A valine on the side of a helix sat at the heart of this site, with a row of arginines nearby. It belonged to our target, a bacterial DUF374 domain-containing protein, and against it we had a minibinder of 63 residues.

The target sequence: MKELRRKMLARLSPQIAWLIYGLLSLFRMTMRIRMIGGEIMPGLVARGEGFIGTFWHARLLMIPFIYPGTRMNVLIGTHRDGQLIADVMKCFGFGLVRGSSSKGGVGALREMGRLLAKGNDVAITPDGPRGPAEVAKMGVAQVARVTGRPVVPIAFSSSRCWRGTSWDRMVIPKPFSQGVFVIGDPVYYSEGEELETFRLRIETALRETTATADRAADSRQ

The starting binder: MSKKRYNYTMEDLRRLNKAMRDVDDGDPEAMRILDELFDMFVNGDPDALEKLEELEALLRSRR

Modelled complex:
């Protein structure tokens, strides 16, 4: 029974993804959205040199709506749940990079590096796929060092939200709530910097960007 | 205790990025070498620059 249901859901994944995309779009239409740092991504997209959009796994749900370009590629895990997320990202018109940056998945890192070198943009959740929450894994630092492309910390918060029950406690905004996106200053690798030091700079920037989003969302209640 | 190298010059990184742009997705030999090369750069392998020269030579031969 469980195996047959799983096979049927996999076959219907594109249709389910369109329903999810539609529901997210409806939620988005009912929300009042505010952006802090909203000029940063359009500026990077206009230069066409590639950037690494970075956000905590818990904050990923609404972030696809704010990408202003046409060359975004998203790192998606190889687990069975990743296929549905991949199909939803396709609804946004995003390309996909399959694999994990945290398990020595050098193929995924190489693919992201090639996309960045060609002027495409990539997105990664550096604490995924399994956490712990809000601890950046090394993969984002490795790709940014090798490519020389900036890491852009991004966060979303909501004035009223549900929280998921999994390890990341995903933020799910309630309809008609206020939403805040915060885009932080790009983080570049400095020549000669220890990789762990760079990873910590990325992690700190992302934590601070997320805290800013939470404070801004709370102040609007 | 093997020595790892993470301090590539900016020129080394420019060369790598050019190679990453130039490799044709439909060239499995070049892609295999690039995959190995990228792994070497990520892990600080002391022979990464030699491997980069190998890839660059291959790409020149494909023109």
């Amino acid at each position: 029974m469980k195996e047959l249901r799983r096979k049927m859901l996999a076959r219907l994944s594109p249709q389910i993804a369109w329903l999810i995309y539609g529901l997210l779009s409806l939620f988005r239409m009912t929300m009042r959205i505010r952006m802090i740092g909203g000029e940063i991504m359009p500026g990077l997209v206009a230069r066409g040199e590639g950037f690494i959009g970075t956000f905590w796994h818990a904050r990923l749900l609404m972030i696809p709506f704010i990408y202003p370009g046409t060359r975004m590629n998203v790192l998606i895990g190889t687990h069975r749940d990743g296929q549905l997320i991949a199909d939803v990202m396709k609804c946004f018109g995003f390309g996909l990079v399959r694999g994990s940056s945290s398990k020595g998945g050098v193929g995924a890192l190489r693919e992201m590096g090639r996309l960045l070198a060609k002027g495409n943009d990539v997105a990664i959740t550096p604490d995924g796929p399994r956490g712990p929450a809000e601890v950046a894994k090394m993969g984002v630092a490795q790709v940014a060092r090798v490519t020389g492309r900036p890491v852009v910390p991004i966060a979303f918060s909501s004035s009223r939200c549900w929280r998921g029950t999994s390890w990341d406690r995903m933020v799910i905004p309630k309809p008609f709530s206020q939403g805040v996106f915060v885009i932080g200053d790009p983080v570049y690798y400095s020549e000669g910097e220890e990789l762990e030091t760079f990873r910590l700079r990325i992690e700190t920037a992302l934590r601070e960007t997320t805290a800013t989003a939470d404070r801004a969302a709370d102040s609007r209640q | 205790m093997s020595k790892k190298r993470y301090n590539y010059t900016m020129e080394d990184l420019r060369r790598l990025n050019k190679a990453m742009r130039d490799v044709d997705d439909g060239d499995p030999e070049a892609m295999r070498i690039l995959d190995e090369l990228f792994d070497m750069f990520v892990n600080g392998d002391p022979d990464a620059l030699e491997k980069l020269e190998e890839l660059e030579a291959l790409l020149r031969s494909r023109r």

The structures here were predicted, and every effect on binding was judged from a model's assessment of the interface, with nothing measured.

That valine was the target's Val146, and the binder's Leu13, Leu16 and Phe38 gathered around it. Binder Met20 lay against target Gly113, Arg114 and Ala117, while binder Asp35 paired with target Arg110. Throughout, residues numbered above 100 are the target's and the rest are the binder's. Each variant was made from the best design so far, the incumbent.

## Variant 1

We began with Met20→Lys/Phe41→Glu, and predicted binding was greatly reduced. The binder could no longer be placed with confidence. Met20 had covered the small side chains at Gly113 and Ala117, and Phe41 had made a backbone hydrogen bond to Arg145. Putting a charge on that nonpolar patch may have been costly, though either mutation could be responsible.

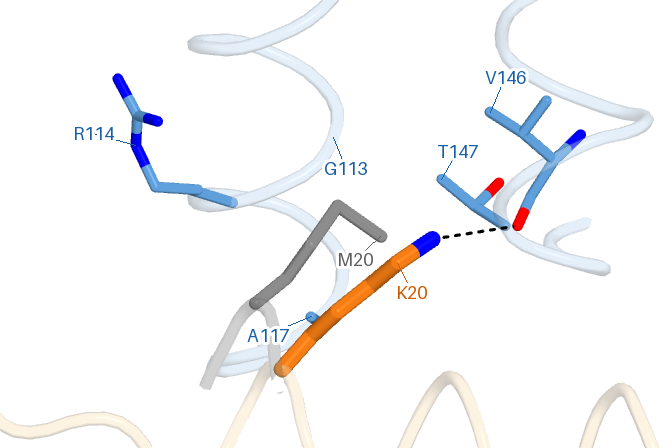
Met20→Lys, with the old side chain gray, the new one orange, and target Gly113, Arg114 and Ala117 blue. These views use one predicted model apiece and draw its polar contacts as dashes; only those that persist from model to model count as bonds in the text.

## Variant 2

Met10→Arg/Met20→Tyr/Phe41→Tyr was far inferior by the score. Arg10 engaged Glu191, Tyr41 kept the backbone bond to Arg145, and Tyr20 covered the same patch as methionine. But Arg21 came away from Ala117 and Lys118, and Val23's backbone bond moved from Arg114 to Lys118. Perhaps the bulky ring at position 20 displaced that end of the helix.

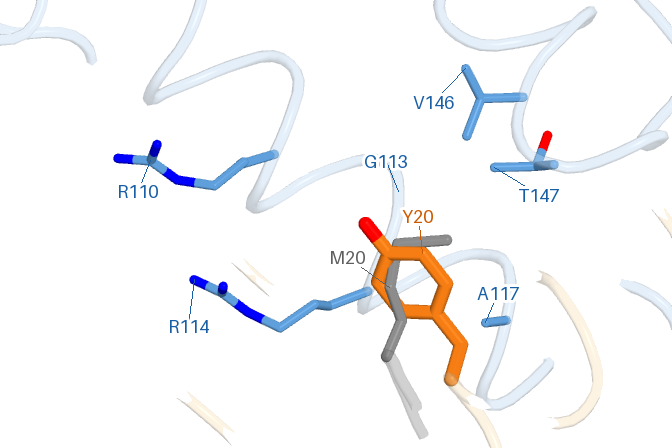
Met20→Tyr beside target Gly113, Arg114 and Ala117.

## Variant 3

With Val23→Ser/Phe38→Ala, predicted affinity was much lower, and no reliable arrangement emerged. Phe38 had spanned Leu109, Arg110 and Val146, which alanine's methyl group cannot do. That seems the likelier cause, since Val23 had contributed a backbone bond, but the mutations were not separated.

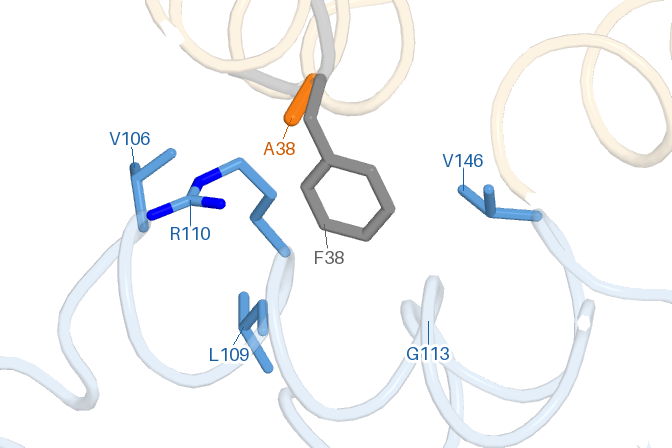
Phe38→Ala facing target Leu109, Arg110 and Val146.

## Variant 4

Asn7→Trp/Val23→Ile/Asp35→Ile was predicted to bind far worse, with its position on the target uncertain. Isoleucine could not replace Asp35's salt bridge to Arg110, and a large tryptophan now stood where Asn7 had only grazed Gly192. We cannot tell which change mattered most.

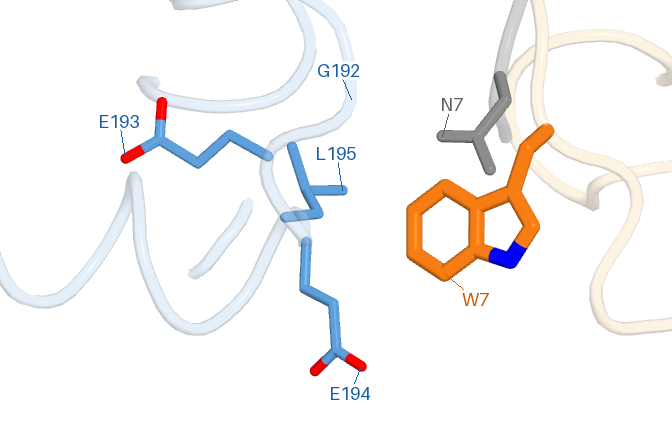
Asn7→Trp near target Gly192, Glu193 and Glu194.

## Variant 5

Met20→Glu/Leu34→Trp was predicted to destabilize the complex severely. No trustworthy structure resulted. An acid might seem suited to nearby Arg114, but position 20 also faced Gly113 and Ala117, which offer a charge little. Tryptophan may also have crowded the place where Leu34 had rested on Arg110 and Arg114.

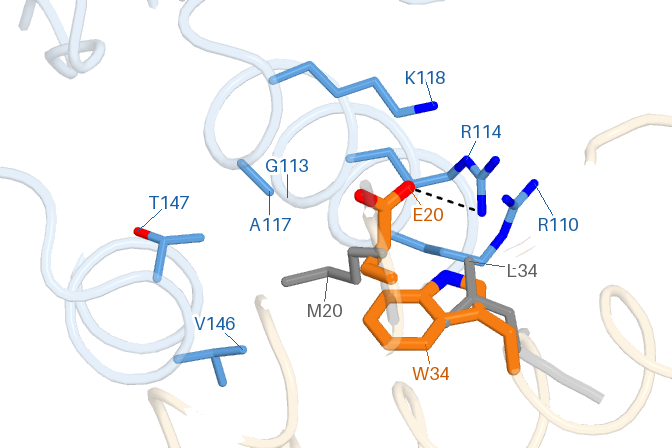
Met20→Glu/Leu34→Trp with target Arg110, Gly113, Arg114 and Ala117.

## Variant 6

Tyr6→Glu/Asp39→Ile left predicted binding essentially unchanged. Glu6 gained a backbone hydrogen bond to Arg145, Ile39 leaned on Val106 as aspartate had, and Leu34 lost touch with Arg110. These small shifts may have cancelled. The starting design remained the incumbent.

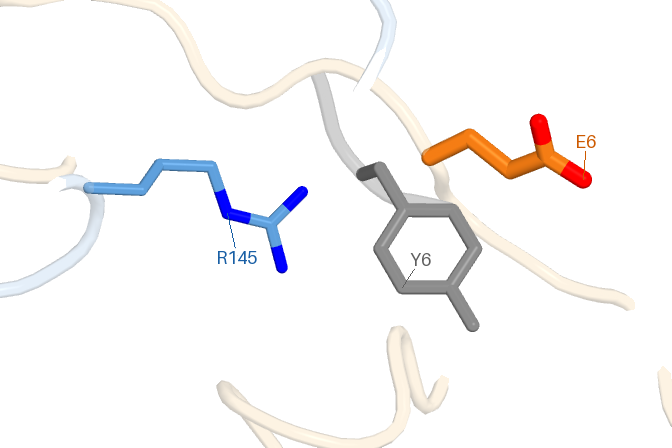
Tyr6→Glu near target Arg145.

## Variant 7

Met20→Leu/Val42→Ile was predicted to bind better, and both mutations were carried forward. Leu20 kept the packing and backbone bond with Arg114, though not methionine's contacts with Gly113 and Ala117. Ile42 met Gln142 just as valine had. The contacts do not explain the gain; possibly leucine had less flexibility to lose, or isoleucine buried a little more surface.

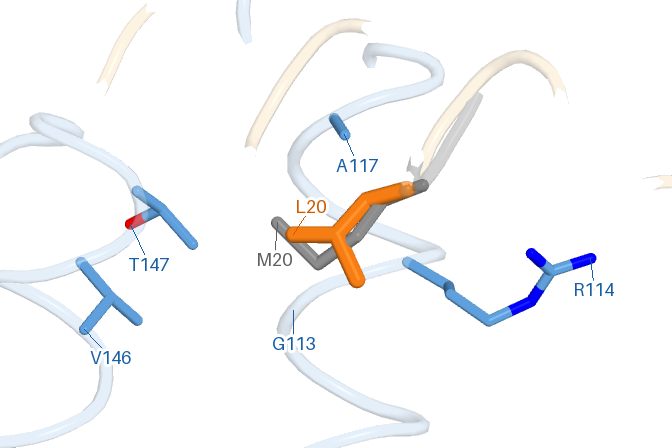
Met20→Leu beside target Gly113, Arg114 and Ala117.

## Variant 8

Leu20→Tyr/Arg21→Val/Asp35→Glu was far inferior to the new incumbent by the score. It found no dependable placement. Valine shortened a side chain that had reached Ala117, and glutamate lengthened the one paired with Arg110. Tyrosine at position 20 had now appeared in two large losses, suggesting limited room there.

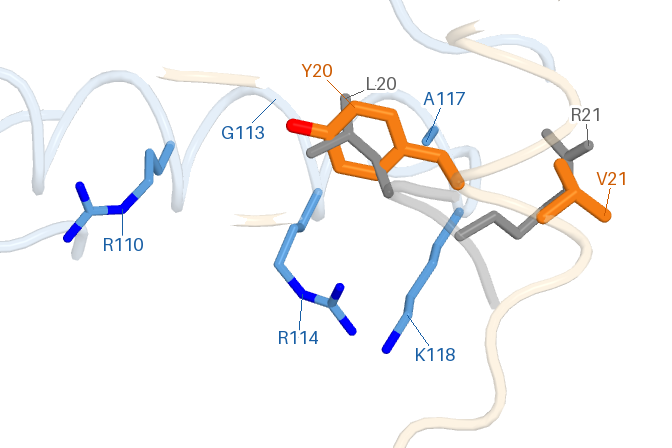
Leu20→Tyr/Arg21→Val with target Arg114, Ala117 and Lys118.

## Variant 9

For Tyr8→Lys/Met31→Trp/Phe38→Glu, predicted affinity was much lower, and the modelled complex was unreliable. Tyr8 and Met31 had only brushed the target, whereas Phe38 had been seated against Leu109, Arg110 and Val146. The natural suspect was the carboxylate introduced into that largely hydrophobic seat.

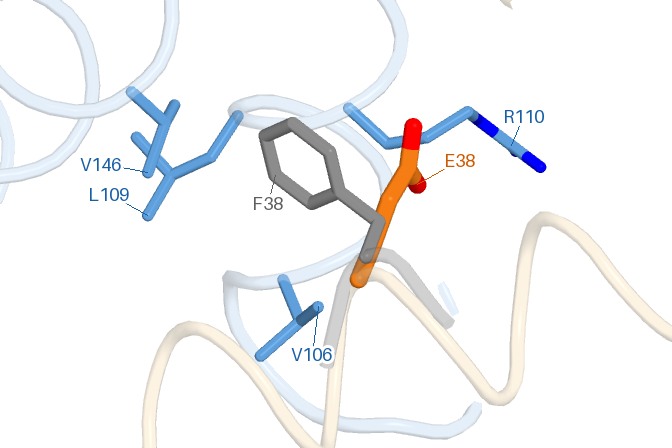
Phe38→Glu, laid onto the earlier design's pose, with target Leu109, Arg110 and Val146.

## Variant 10

Leu20→Ile/Glu36→Asp/Ile42→Met sharply reduced predicted binding, leaving no convincing structure to inspect. All three changes were chemically mild, and Glu36 had held no steady contact. Isoleucine branches closer to the backbone than leucine and may have fitted poorly against Arg114, but methionine opposite Gln142 or aspartate's weaker preference for a helix could also have contributed.

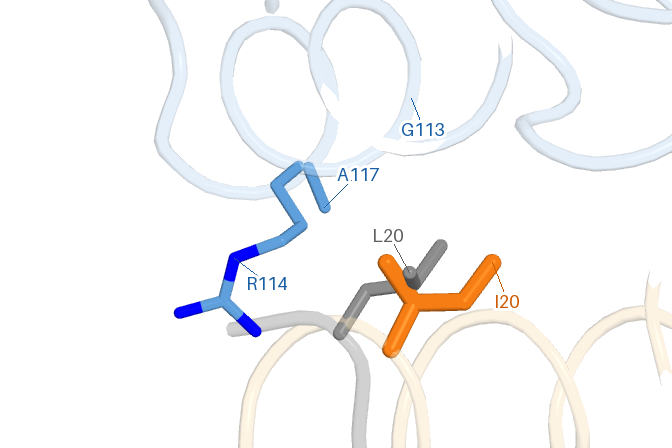
Leu20→Ile opposite target Gly113, Arg114 and Ala117.

## Variant 11

Leu16→Phe/Ile42→Val was about level with the incumbent by the score, and was not kept. Phe16 took over leucine's contact with Val146. Val42 still touched Gln142 and added a backbone bond to Arg145. Both positions seemed to accept a different hydrophobic side chain, unless a gain at one hid a loss at the other.

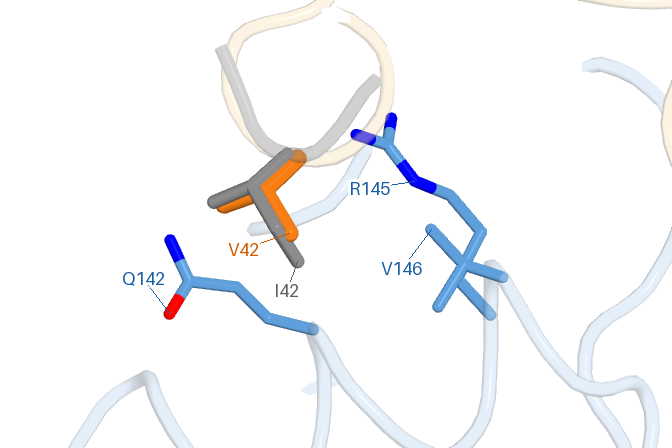
Ile42→Val beside target Gln142, Arg145 and Val146.

## Variant 12

With Thr9→Phe/Met10→Arg, predicted affinity was about the same, so the incumbent stayed. Phe9 hardly reached Glu191, like threonine before it. Arg10 formed a salt bridge with Glu191 in place of methionine's packing and backbone bond. Elsewhere, Met31 gained Arg114 while Leu16 lost Val146. Exposed salt bridges compete with water, which may be why this one bought nothing evident.

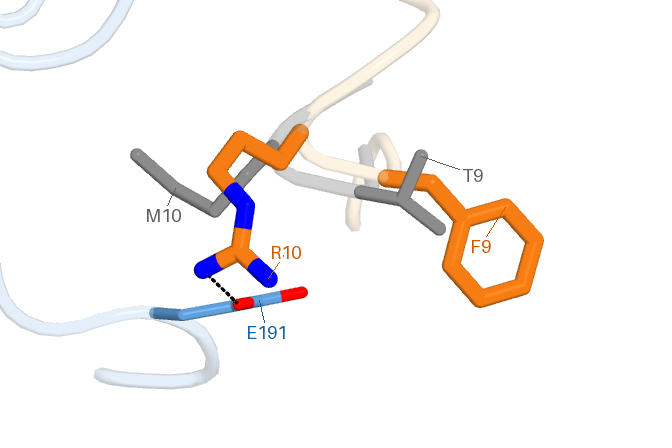
Thr9→Phe/Met10→Arg near target Glu191.

## Variant 13

Leu16→Phe/Lys18→Arg/Gly44→Gln improved predicted binding, and this variant became the incumbent. Glycine had made no steady contact, but Gln44 lay along Arg145 and hydrogen-bonded to it. Phe16 stayed on Val146, and Arg18, like lysine, did not engage the target. Leu20 also gained Ala117, Asp39 left Val106, and the backbone bond to Arg145 passed from Phe41 to Ile42. Glutamine's amide is a good partner for arginine, making it a plausible source of the gain, though it was never tried alone.

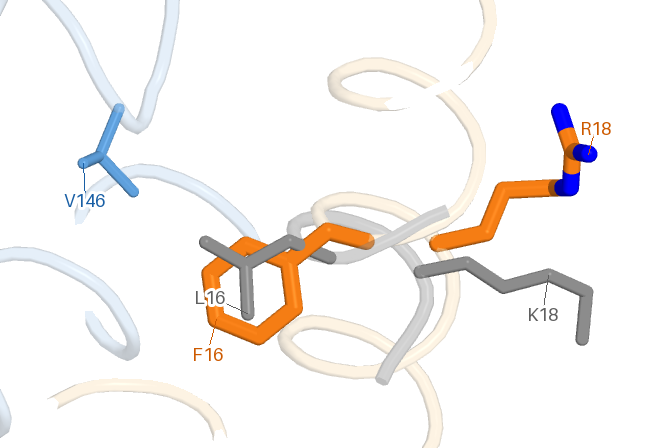
Leu16→Phe/Lys18→Arg with target Val146.

## Variant 14

Leu13→Phe/Met31→Tyr was predicted to bind far worse. Yet Phe13 kept Val146 and added Arg145, while Tyr31 kept the packing on Arg114 and added a hydrogen bond. The contacts do not account for the loss. The larger rings may have strained the fit, a reminder that touching more of a target need not help.

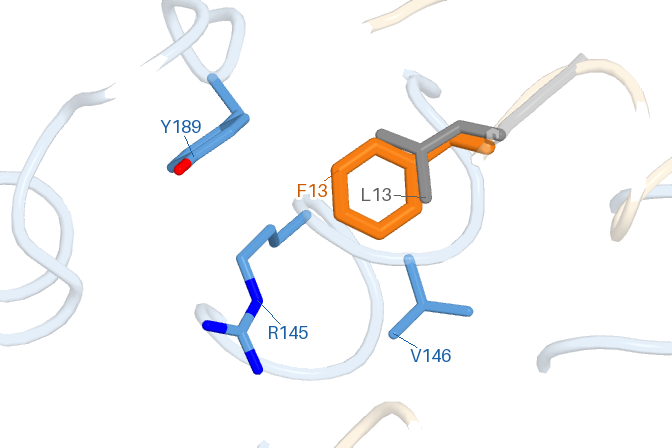
Leu13→Phe among target Arg145, Val146 and Tyr189.

## Variant 15

Thr9→Gln/Leu20→Phe/Ile42→Thr was predicted to destabilize the complex greatly, and the binder's placement became doubtful. Leu20 had fitted against Gly113, Arg114 and Ala117, and again a ring there accompanied a large loss. Threonine also brought a smaller, polar side chain to where Ile42 had met Gln142 and Val146, so the blame may be shared.

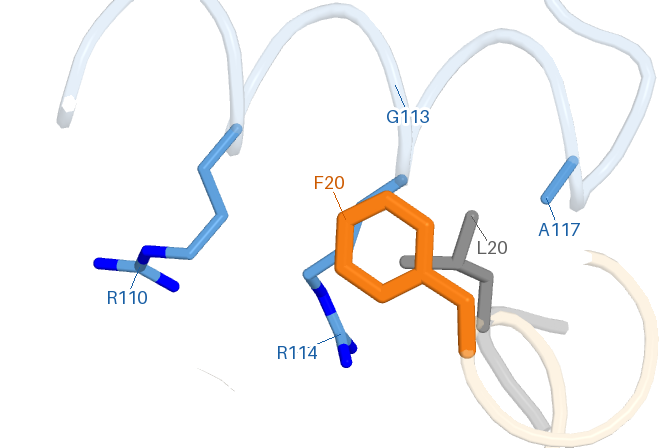
Leu20→Phe facing target Gly113, Arg114 and Ala117.

## Variant 16

After Asp35→Asn/Asp39→Val, predicted binding was roughly unchanged, and the incumbent held. Asp39 had by now formed a salt bridge with Arg110; valine gave that up and only skimmed Val106. Asn35 stayed against Arg110 and added a hydrogen bond, perhaps compensating. Met10's backbone bond to Glu191 and Leu20's contact with Ala117 also went. Apparently Arg110 did not require a charged partner.

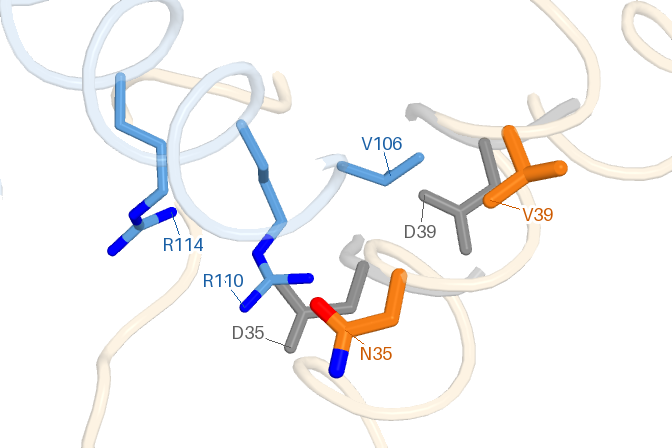
Asp35→Asn/Asp39→Val with target Val106, Arg110 and Arg114.

## Variant 17

Asn17→Val/Phe38→Asp gave much lower predicted affinity, with no credible binding geometry. Valine's side chain could not reproduce Asn17's hydrogen bond to the backbone of Val146. Aspartate put a short, charged group where the ring had covered Leu109, Arg110, Gly113 and Val146. Either loss might have been enough.

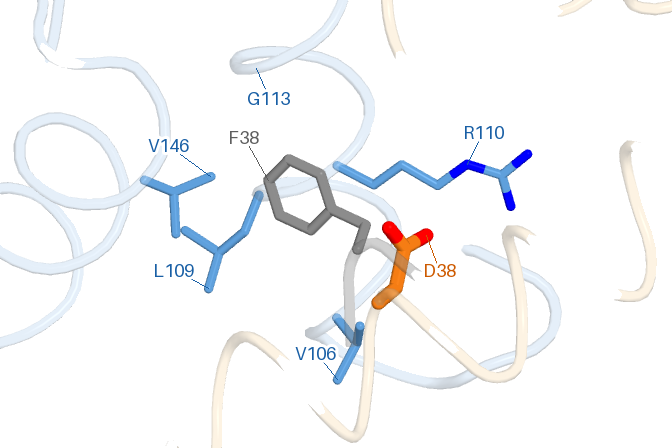
Phe38→Asp opposite target Leu109, Arg110, Gly113 and Val146.

## Variant 18

Asp39→Ile/Gln44→Tyr was inferior by the score and was set aside. Tyr44 still lay on Arg145 but lacked glutamine's hydrogen bond, and Ile39 exchanged the Arg110 salt bridge for contact with Val106. Leu13, Leu20 and Asp35 each lost packing, although Arg5 paired with Glu194 and Phe41 regained its backbone bond. Since variants 6 and 16 had tolerated a hydrophobic residue at 39, the change at 44 seems the likelier cause.

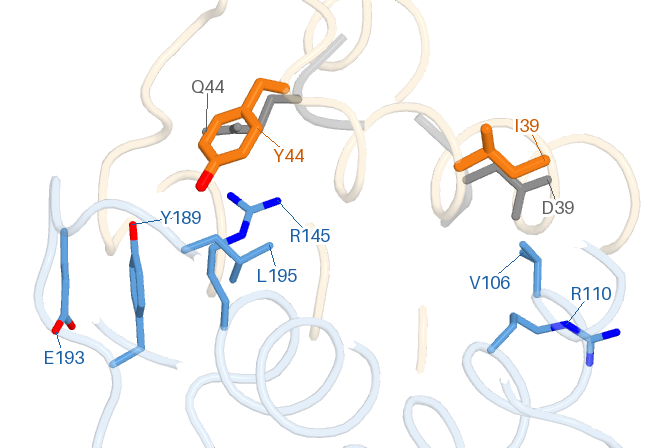
Asp39→Ile/Gln44→Tyr with target Val106, Arg110 and Arg145.

## The resulting design

The best design was variant 13, carrying Leu16→Phe/Lys18→Arg/Met20→Leu/Val42→Ile/Gly44→Gln. It was predicted to bind far better than the start, and its interface was modelled with confidence.

Its sequence: MSKKRYNYTMEDLRRFNRALRDVDDGDPEAMRILDELFDMFINQDPDALEKLEELEALLRSRR

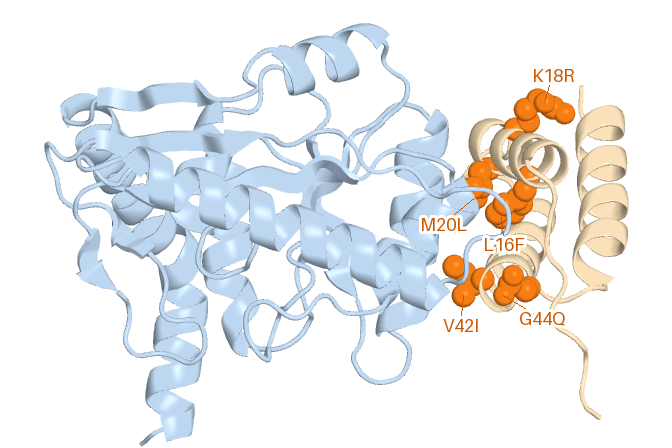
The whole final complex, with the target pale blue, the binder pale orange, and side chains that differ from the start as orange spheres.

So what did this target want? The predictions favored a hydrophobic cluster around Val146, built from Leu13, leucine or phenylalanine at 16, Phe38, Phe41, and isoleucine or valine at 42. They favored leucine at 20, against Gly113, Arg114 and Ala117, with methionine also workable. Around that core they favored hydrogen-bonding partners: Asn17 for the backbone of Val146, Gln44 for Arg145, and an acid or amide near Arg110.

As for what to avoid, mutations always came in groups, so these are patterns rather than isolated effects. Every variant that replaced Phe38, or put a charge, a ring or isoleucine at 20, was predicted to bind far worse, as was the one with rings at both 13 and 31. Despite all the target's arginines, the predictions favored keeping the core nonpolar and closely fitted, with polar side chains at its rim.